A methionine lay on one strand of the target, a porin family protein from Alloalcanivorax, offering a flexible, nonpolar side chain amid a cluster of aspartates. Beyond it, the site continued into a hydrophobic surface rich in phenylalanine and valine. The binder was an 83-residue helical minibinder. All structures and effects described here were computed from predicted interfaces, not measured.

Target sequence: MKKSLLLATTAALAFSPLAVQADTGFLVGASVARDQSNADDFFEDAVNNVADADSADAEMGGDVYVGLAANEIFTFRFGYRKFGDAEADVLGGIGKFEVETDGFYVAADAMFPLTPSFYVGGTLGIQDADITFRVRGPGGSDSMDDDARDFFYGLRAAWLLSEQAGVTASYSRYAFEADDVSEDLEYDSLAVGLEYRF

Starting binder sequence: SDERRKRKLRLMLNFIRQLIDYIEDPDEVADELVRLVRAFRRFFRFDDPGDIPNIDELERALENRQFDEARRLLREYLDEADQ

Here is the predicted structure of the unmutated complex.
């Protein structure tokens, strides 16, 4: 056998570390997100218009997850997400209505390399949502719980900083049909995170 | 479920009662209170089958600035919900 062919084969394998790392393996990750909910918009007509300018600053969420990269393209994730609170101030802040949402999810990513270190693609998943509706008035607060389970989908990008570490960005849409709510509870989520592959 | 619907109704009614009781001059915010009741009715589907007939009366009382009547209706509804 020619030694030059063997050396070229060995170099090619050594020169493709991202493809080998991305084919299979376990991963963990976490992200922070800015979430926006239609619950805020739903009650805007009932609140004084003066207070809404900075509501985006209070609506941060995040998630943590484990996953399995099945090959270079497909990854499956299991995680826990806490959505940013949806809030509406009522009568100039005398009262407040809040919607809090969190729960476990499963997701599948399909990611395609634009370069050896930059991947883009999409996500489809199922979010289990525990939903808490809360009011806070001058005489005290009250709450009640609900739940939903529904599909979510989005776009995802990943920047590989090394063979193990990467930065993720995603934009996702969630819609939940909560019991006895006339419109779906919706979230748009823009998230940035870190991911580590073993 | 009927129990979750009753809980949501109680959540709204108690909140509205607290707001009305706190405000010294509710006439200044009557239109906002009407819009809040309407938002809750739509959000929680209180207009669906089995509607509670007195929510229409509460909304009209607020529209007409009849706050003593609105407080009376709220007490009555909350007493019924506690049963």

The starting design, which served as the first lead, met the target through its first two helices and the loop after the second. Helix 1 ran past the methionine, target Met144, while helix 2 faced target Phe42, Phe43, Leu91 and Phe97.

Trial 1 made Lys8Tyr, Glu32Phe and Phe43Met in the binder. Lys8, in helix 1, had touched target Met144, formed a salt bridge with Asp146 and hydrogen-bonded to the Asp179 backbone. In helix 2, Glu32 had touched target Leu91, and binder Phe43 had nestled among target Phe42, Phe43, Phe97, Phe133 and Val181. Predicted affinity was much lower. Tyr8 traded the salt bridge for a hydrogen bond, Phe32 added target Val50 and Val90, and Met43 lost target Phe43, Phe97 and Val181. Poorer filling of the aromatic pocket was a plausible cause, though no mutation was isolated.

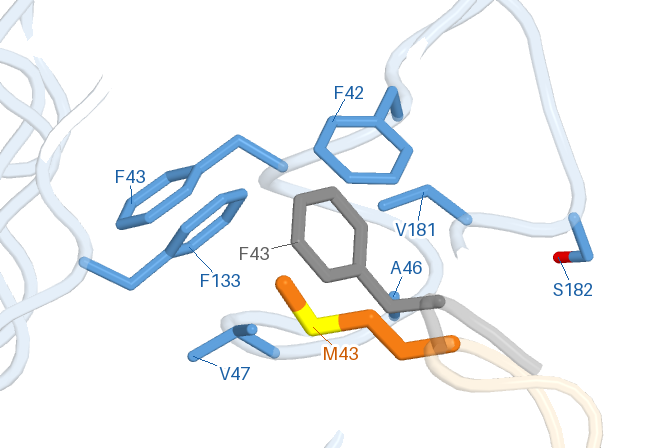
Binder Phe43Met near target Phe42, Phe43 and Phe133, with the old side chain gray, the new one orange and target residues blue. In every panel, a dashed line is a polar contact in that particular model; a bond that most other predictions lack is treated as absent in the text.

Trial 2 put Arg4Ala and Arg7Glu into helix 1 of the starting design. Both arginines had touched target Met144; Arg4 had also formed salt bridges with target Asp146, Asp147 and Asp179, and Arg7 had hydrogen-bonded to the backbone of target Ser143. Predicted binding was improved, and this became the current lead. Those polar links disappeared, Glu7 stayed against target Met144, and binder Leu11 reached target Phe133. Closer hydrophobic packing may have helped, but the contacts did not readily explain the gain.

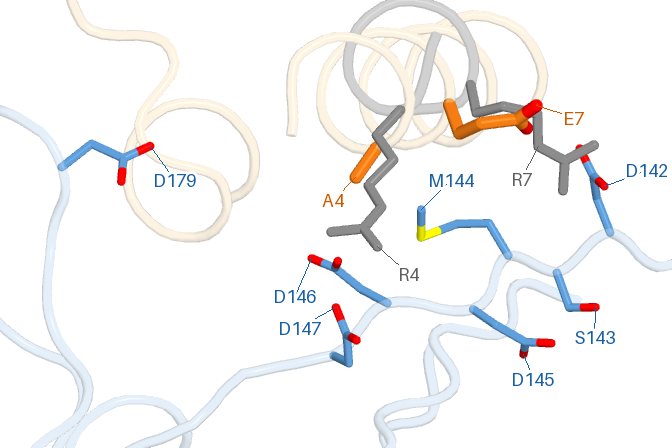
Arg4Ala and Arg7Glu beside target Ser143, Met144, Asp146, Asp147 and Asp179.

In trial 3, the mutations were Glu7Leu and Lys8Ile. Both old residues had rested on target Met144, with Lys8 also pairing with target Asp146. The predicted effect was strongly negative. Leu7 only grazed the methionine, while Ile8 met target Phe133 and Met144 without a salt bridge, and binder Leu11 lost target Phe133. Removing a positive charge beside the target's aspartates probably contributed.

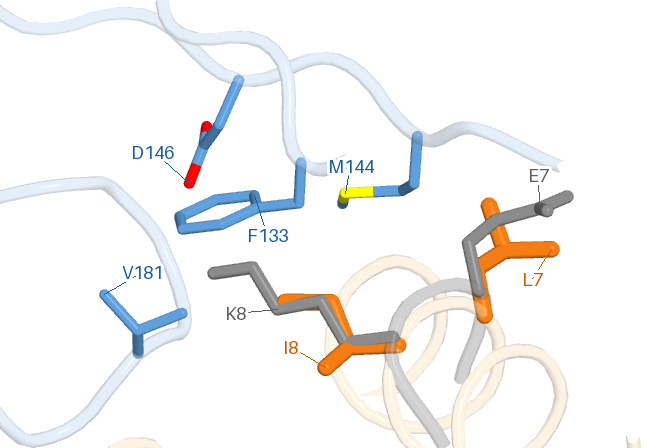
Lys8Ile and Glu7Leu with target Phe133, Met144, Asp146 and Val181.

Trial 4 combined Lys8Arg, Leu11Phe and Gln18Glu along helix 1. Lys8 had paired with target Asp146, Leu11 had covered target Phe133, Val135, Asp142 and Ser143, and Gln18 had hydrogen-bonded to the backbone of target Gly139 and Gly140. Predicted binding was reduced. Arg8 switched to target Asp180 and Phe11 spread over more of the strands, but Glu18 lost the backbone bonds. Glutamate lacks glutamine's hydrogen-bond donor, which might explain the decline, as might crowding by the larger ring.

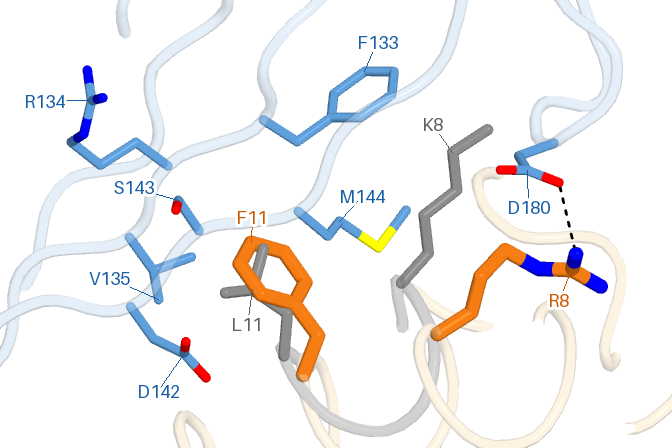
Leu11Phe and Lys8Arg with target Phe133, Val135, Met144 and Asp180.

Trial 5 replaced two helix 1 aromatics through Phe15Leu and Tyr22Ser. Phe15 had lain across target Val90, Gly95, Val135 and Gly137, and Tyr22 against target Ile94 and Pro138. Predicted affinity stayed about the same, and the current lead was kept. Leu15 retained only target Val135, and Ser22 only target Pro138. New contacts elsewhere, including a hydrogen bond from binder Asn14 to target Asp142, may have compensated.

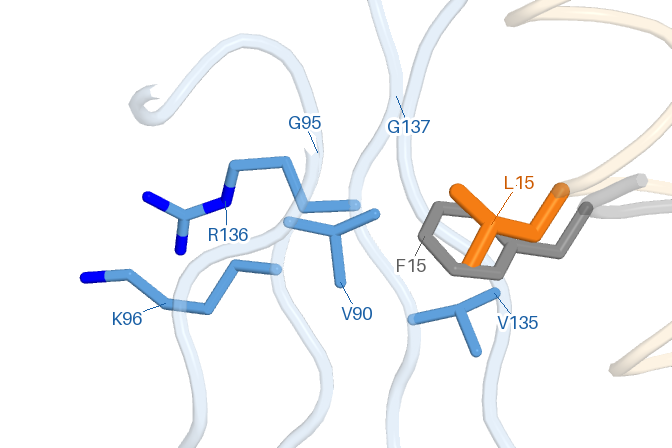
Phe15Leu over target Val90, Gly95, Val135 and Gly137.

Trial 6 introduced Ala4His and Pro53Arg. Ala4 had just brushed target Met144 and Asp146, while Pro53, in helix 3, had no lasting contact. The predicted effect was positive, and both mutations entered the current lead. His4 leaned on target Met144 and hydrogen-bonded to target Asp180 and the Asp145 backbone. Binder Phe44 and Arg45 also engaged that Asp180, although binder Lys8 lost its bridge to target Asp146. Since Arg53 made no persistent contact, histidine seemed the likelier contributor, but an indirect effect remained possible.

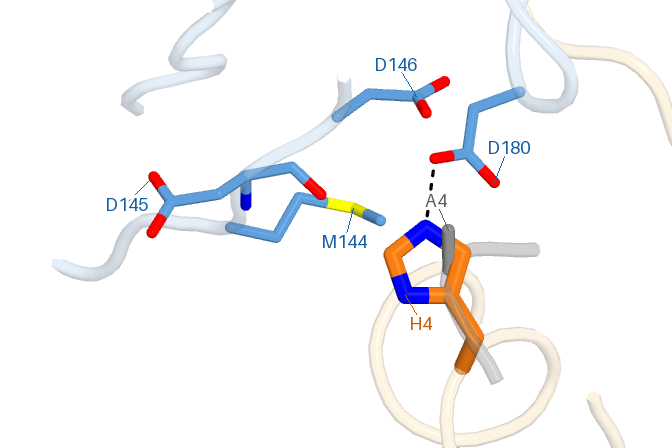
Ala4His beside target Met144, Asp145, Asp146 and Asp180.

Trial 7 carried Gln18Ser, Leu36Val and Phe44Arg. Gln18 had bonded to the backbone of target Gly139 and Gly140, Leu36 in helix 2 had touched target Val47 and Val90, and Phe44 in the following loop had met target Phe97, Phe133 and Asp180. Predicted binding was greatly reduced. Ser18 lost the hydrogen bonds, Val36 touched target Val90 and Phe97, and Arg44 left target Phe97 while forming a salt bridge with Asp180. The new charge pair apparently could not offset the lost aromatic packing and backbone bonds.

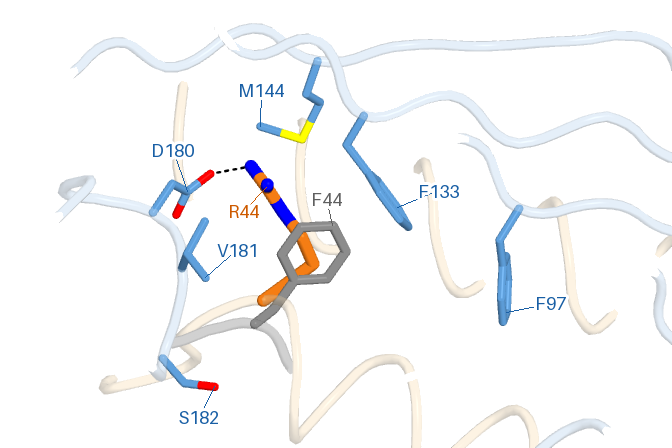
Phe44Arg among target Phe97, Phe133 and Asp180.

Glu7Arg and Arg35Ala made up trial 8. Glu7 had touched target Met144, and Arg35, in helix 2, had lain against target Ala46 and bonded to its backbone. The predicted effect was roughly neutral, so neither was retained. Arg7 skimmed the methionine, Ala35 touched target Asp45, and binder Leu36 gained target Phe43 and Ala46. The Arg35 hydrogen bond appeared dispensable.

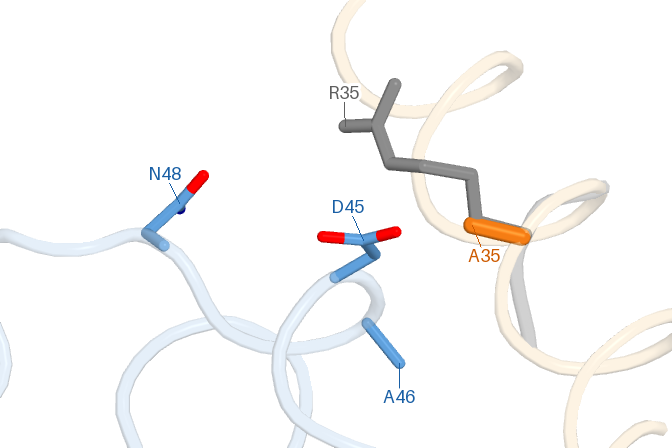
Arg35Ala next to target Asp45, Ala46 and Asn48.

Trial 9 paired Glu7Arg with Arg45Lys. Glu7 had rested on target Met144, while loop residue Arg45 had touched target Val181 and Ser182 and made a backbone-to-backbone hydrogen bond with Asp180. Predicted binding was essentially unchanged, and the current lead stood. Both replacements preserved those contacts, plausibly because a main-chain bond depends little on the side chain and long side chains can all lean on methionine.

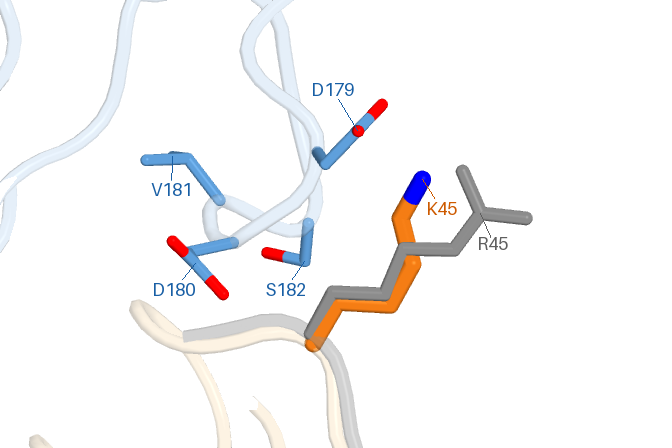
Arg45Lys along target Asp179, Asp180, Val181 and Ser182.

Trial 10 tested Lys8His and Tyr22Trp. Lys8 had touched target Met144 and by then formed its salt bridge with target Asp180; Tyr22 had covered target Ile94 and Pro138. Predicted affinity was similar, and neither mutation was kept. His8 hydrogen-bonded to the same aspartate, and Trp22 kept tyrosine's partners. A hydrogen bond could apparently stand in for the salt bridge in this setting.

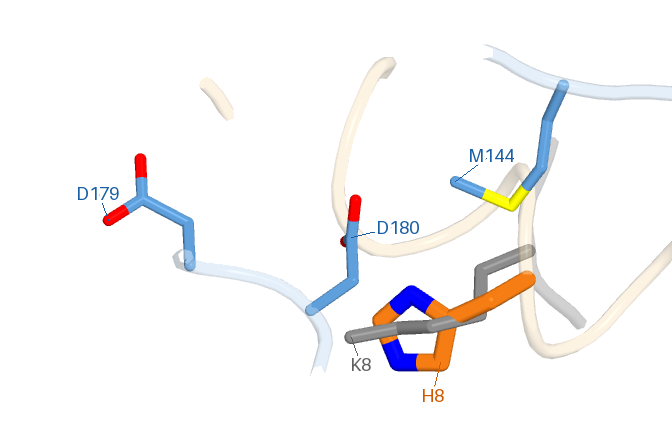
Lys8His with target Met144, Asp179 and Asp180.

Trial 11 placed Glu32Asp and Arg42Val in helix 2. Glu32 had touched target Leu91, and Arg42 had bonded to the backbone of target Phe42 and, through its own backbone, to target Ser182. Predicted binding changed little, leaving the current lead in place. Asp32 still reached the leucine, and Val42 sat against target Phe42 with the Ser182 bond intact. Neither position seemed to need its longer side chain.

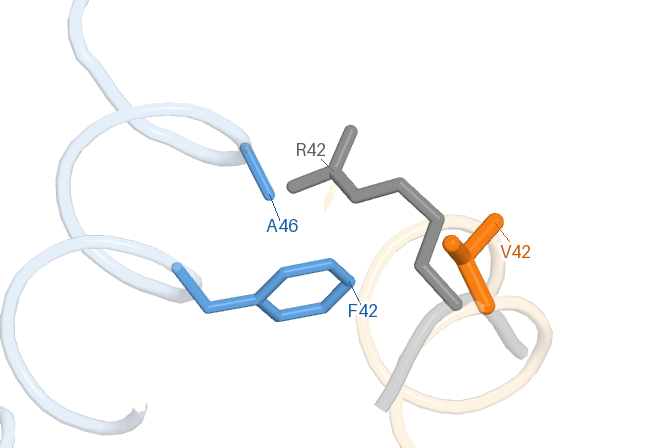
Arg42Val beside target Phe42 and Ala46.

Trial 12 brought together Lys8Arg, Asn14Gly and Glu76Gln. Lys8 had contacted target Met144 and paired with Asp180, whereas binder Asn14 in helix 1 and Glu76 in helix 4 had no consistent target partners. Predicted affinity was higher, and all three passed into the current lead. Arg8 kept lysine's contacts, and Gly14 and Gln76 gained none. Elsewhere, binder Leu11 regained target Phe133, binder Phe15 reached target Lys96, and binder Arg35 bonded to the backbone of target Asp45. A small shift in fit was plausible, but arginine could not take sole credit, having also appeared in trial 4.

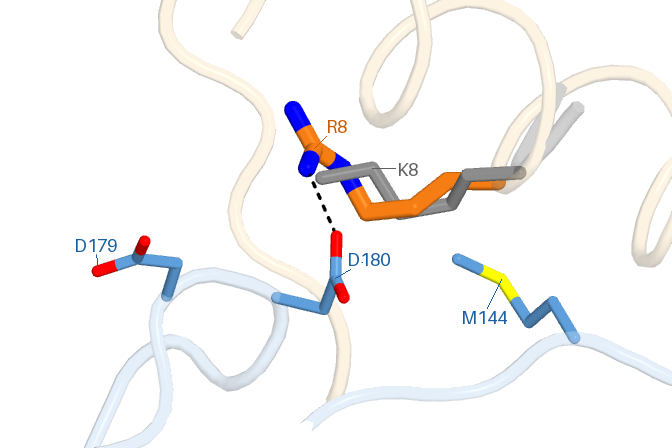
Lys8Arg with target Met144, Asp179 and Asp180.

Trial 13 made Glu7Val, Arg8Val and Phe43Leu. Glu7 and Arg8 had touched target Met144, Arg8 had paired with target Asp180, and binder Phe43 had filled a pocket lined by target Ala39, Phe42, Phe43, Phe97, Val99, Phe133 and Val181. Predicted affinity was far lower. Both valines still met the methionine, but the salt bridge vanished, and Leu43 fell short of target Ala39, Val99 and Val181. As in trial 1, the lost charge and the lost ring were both likely causes and could not be separated.

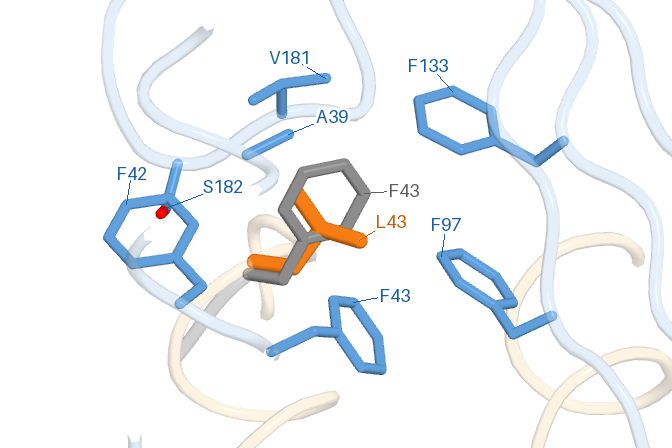
Binder Phe43Leu among target Ala39, Phe42, Phe43, Phe97, Phe133 and Val181.

In trial 14, helix 2 received Leu33Ile and Arg42Thr. Leu33 had scarcely reached target Leu91, and Arg42 had hydrogen-bonded to target Ser182 and the Phe42 backbone. The predicted effect was about neutral, and the pair was set aside. Ile33 settled against the leucine, while Thr42 still touched target Phe42 and kept its own backbone bond to Ser182. This again suggested that the arginine side chain added little.

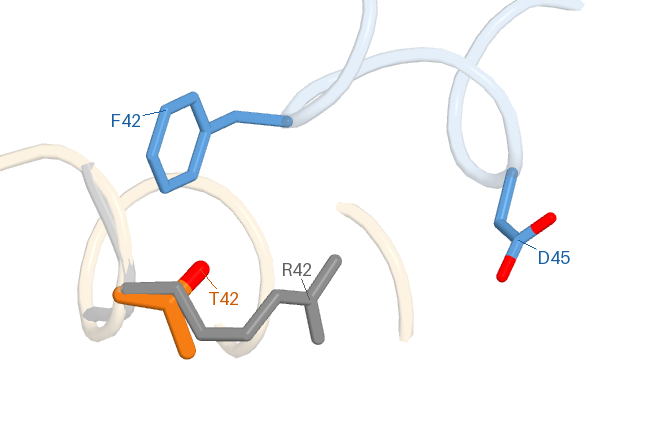
Arg42Thr near target Phe42 and Asp45.

Trial 15 combined Leu11Arg with Glu32Phe. Leu11 had sat on target Phe133, Val135, Asp142, Ser143 and Met144, and Glu32 had touched target Leu91 and bonded to its backbone. Predicted binding was sharply reduced. The binder could not be placed reliably, so no new contacts could be read. Forcing a charge onto a largely nonpolar patch was a likely cause, although Glu32Phe, also present in trial 1, could not be cleared.

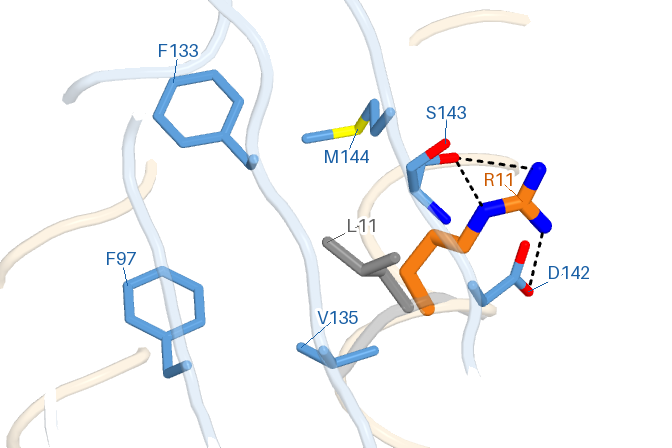
Leu11Arg with target Phe97, Phe133, Val135 and Met144.

Trial 16 introduced Glu32Ile and Arg45Ala. Glu32 had contacted target Leu91, and Arg45 had lain along target Val181 and Ser182, bonding to the backbone of Asp179, Asp180 and Val181. Predicted affinity held about level, and the current lead remained. Ile32 stayed on the leucine, and Ala45 kept the main-chain bond to target Asp180. The lost side-chain hydrogen bonds therefore seemed to matter little.

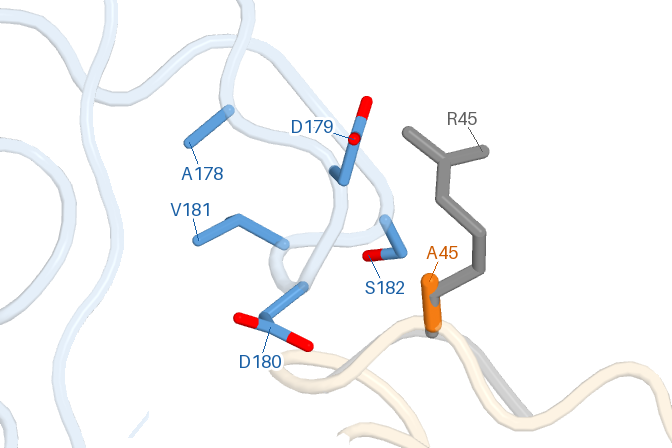
Arg45Ala along target Asp179, Asp180, Val181 and Ser182.

Trial 17 tested Leu11Lys and Phe44Asp. Leu11 had covered the patch around target Phe133, Val135 and Met144, and Phe44 had met target Phe97, Phe133 and Asp180. The predicted effect was large and negative. No dependable arrangement of the complex emerged. Both mutations put charges where nonpolar side chains had sat, probably at a cost in desolvation, and Asp44 may also have repelled target Asp180.

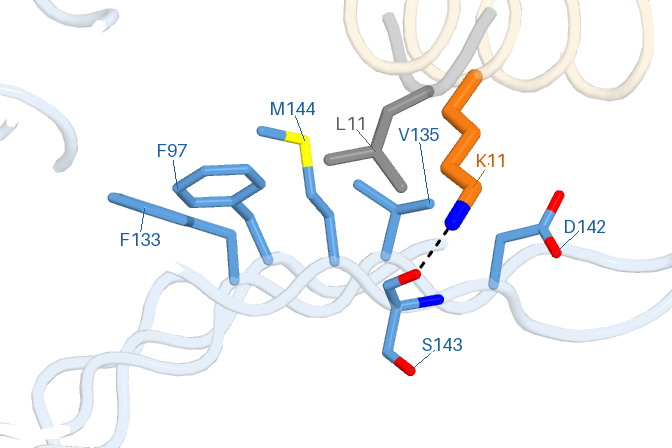
Leu11Lys with target Phe97, Phe133, Val135 and Met144.

The best design overall came from trial 12. It differed from the start by Arg4His, Arg7Glu, Lys8Arg, Asn14Gly, Pro53Arg and Glu76Gln, and had a confidently modelled interface and much higher predicted affinity.

Final binder sequence: SDEHRKERLRLMLGFIRQLIDYIEDPDEVADELVRLVRAFRRFFRFDDPGDIRNIDELERALENRQFDEARRLLRQYLDEADQ

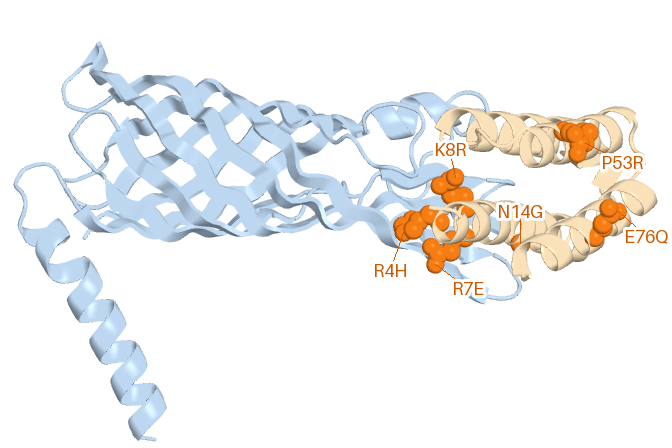
The whole final complex, with the target pale blue, the binder pale orange and side chains that differ from the start as orange spheres.

Although mutations always came in groups, the predictions favored a consistent hydrophobic center: binder Phe43 in the target's aromatic pocket, binder Phe44 against target Phe97 and Phe133, and binder Leu11 over target Val135 and Met144. Around it, they favored histidine at binder position 4 and arginine, lysine or histidine at 8, facing target Asp180, along with glutamine at 18 to reach the backbone of target Gly139 and Gly140.

Binder positions 7, 15, 22, 32, 33, 35, 42 and 45 each accepted at least one substitution with little predicted change, with 42 and 45 holding on through their backbones. The predictions argued against charges at 11 or 44, methionine or leucine at 43, aliphatic residues or tyrosine at 8, and loss of the amide at 18, and they left phenylalanine at 11 or 32 in doubt.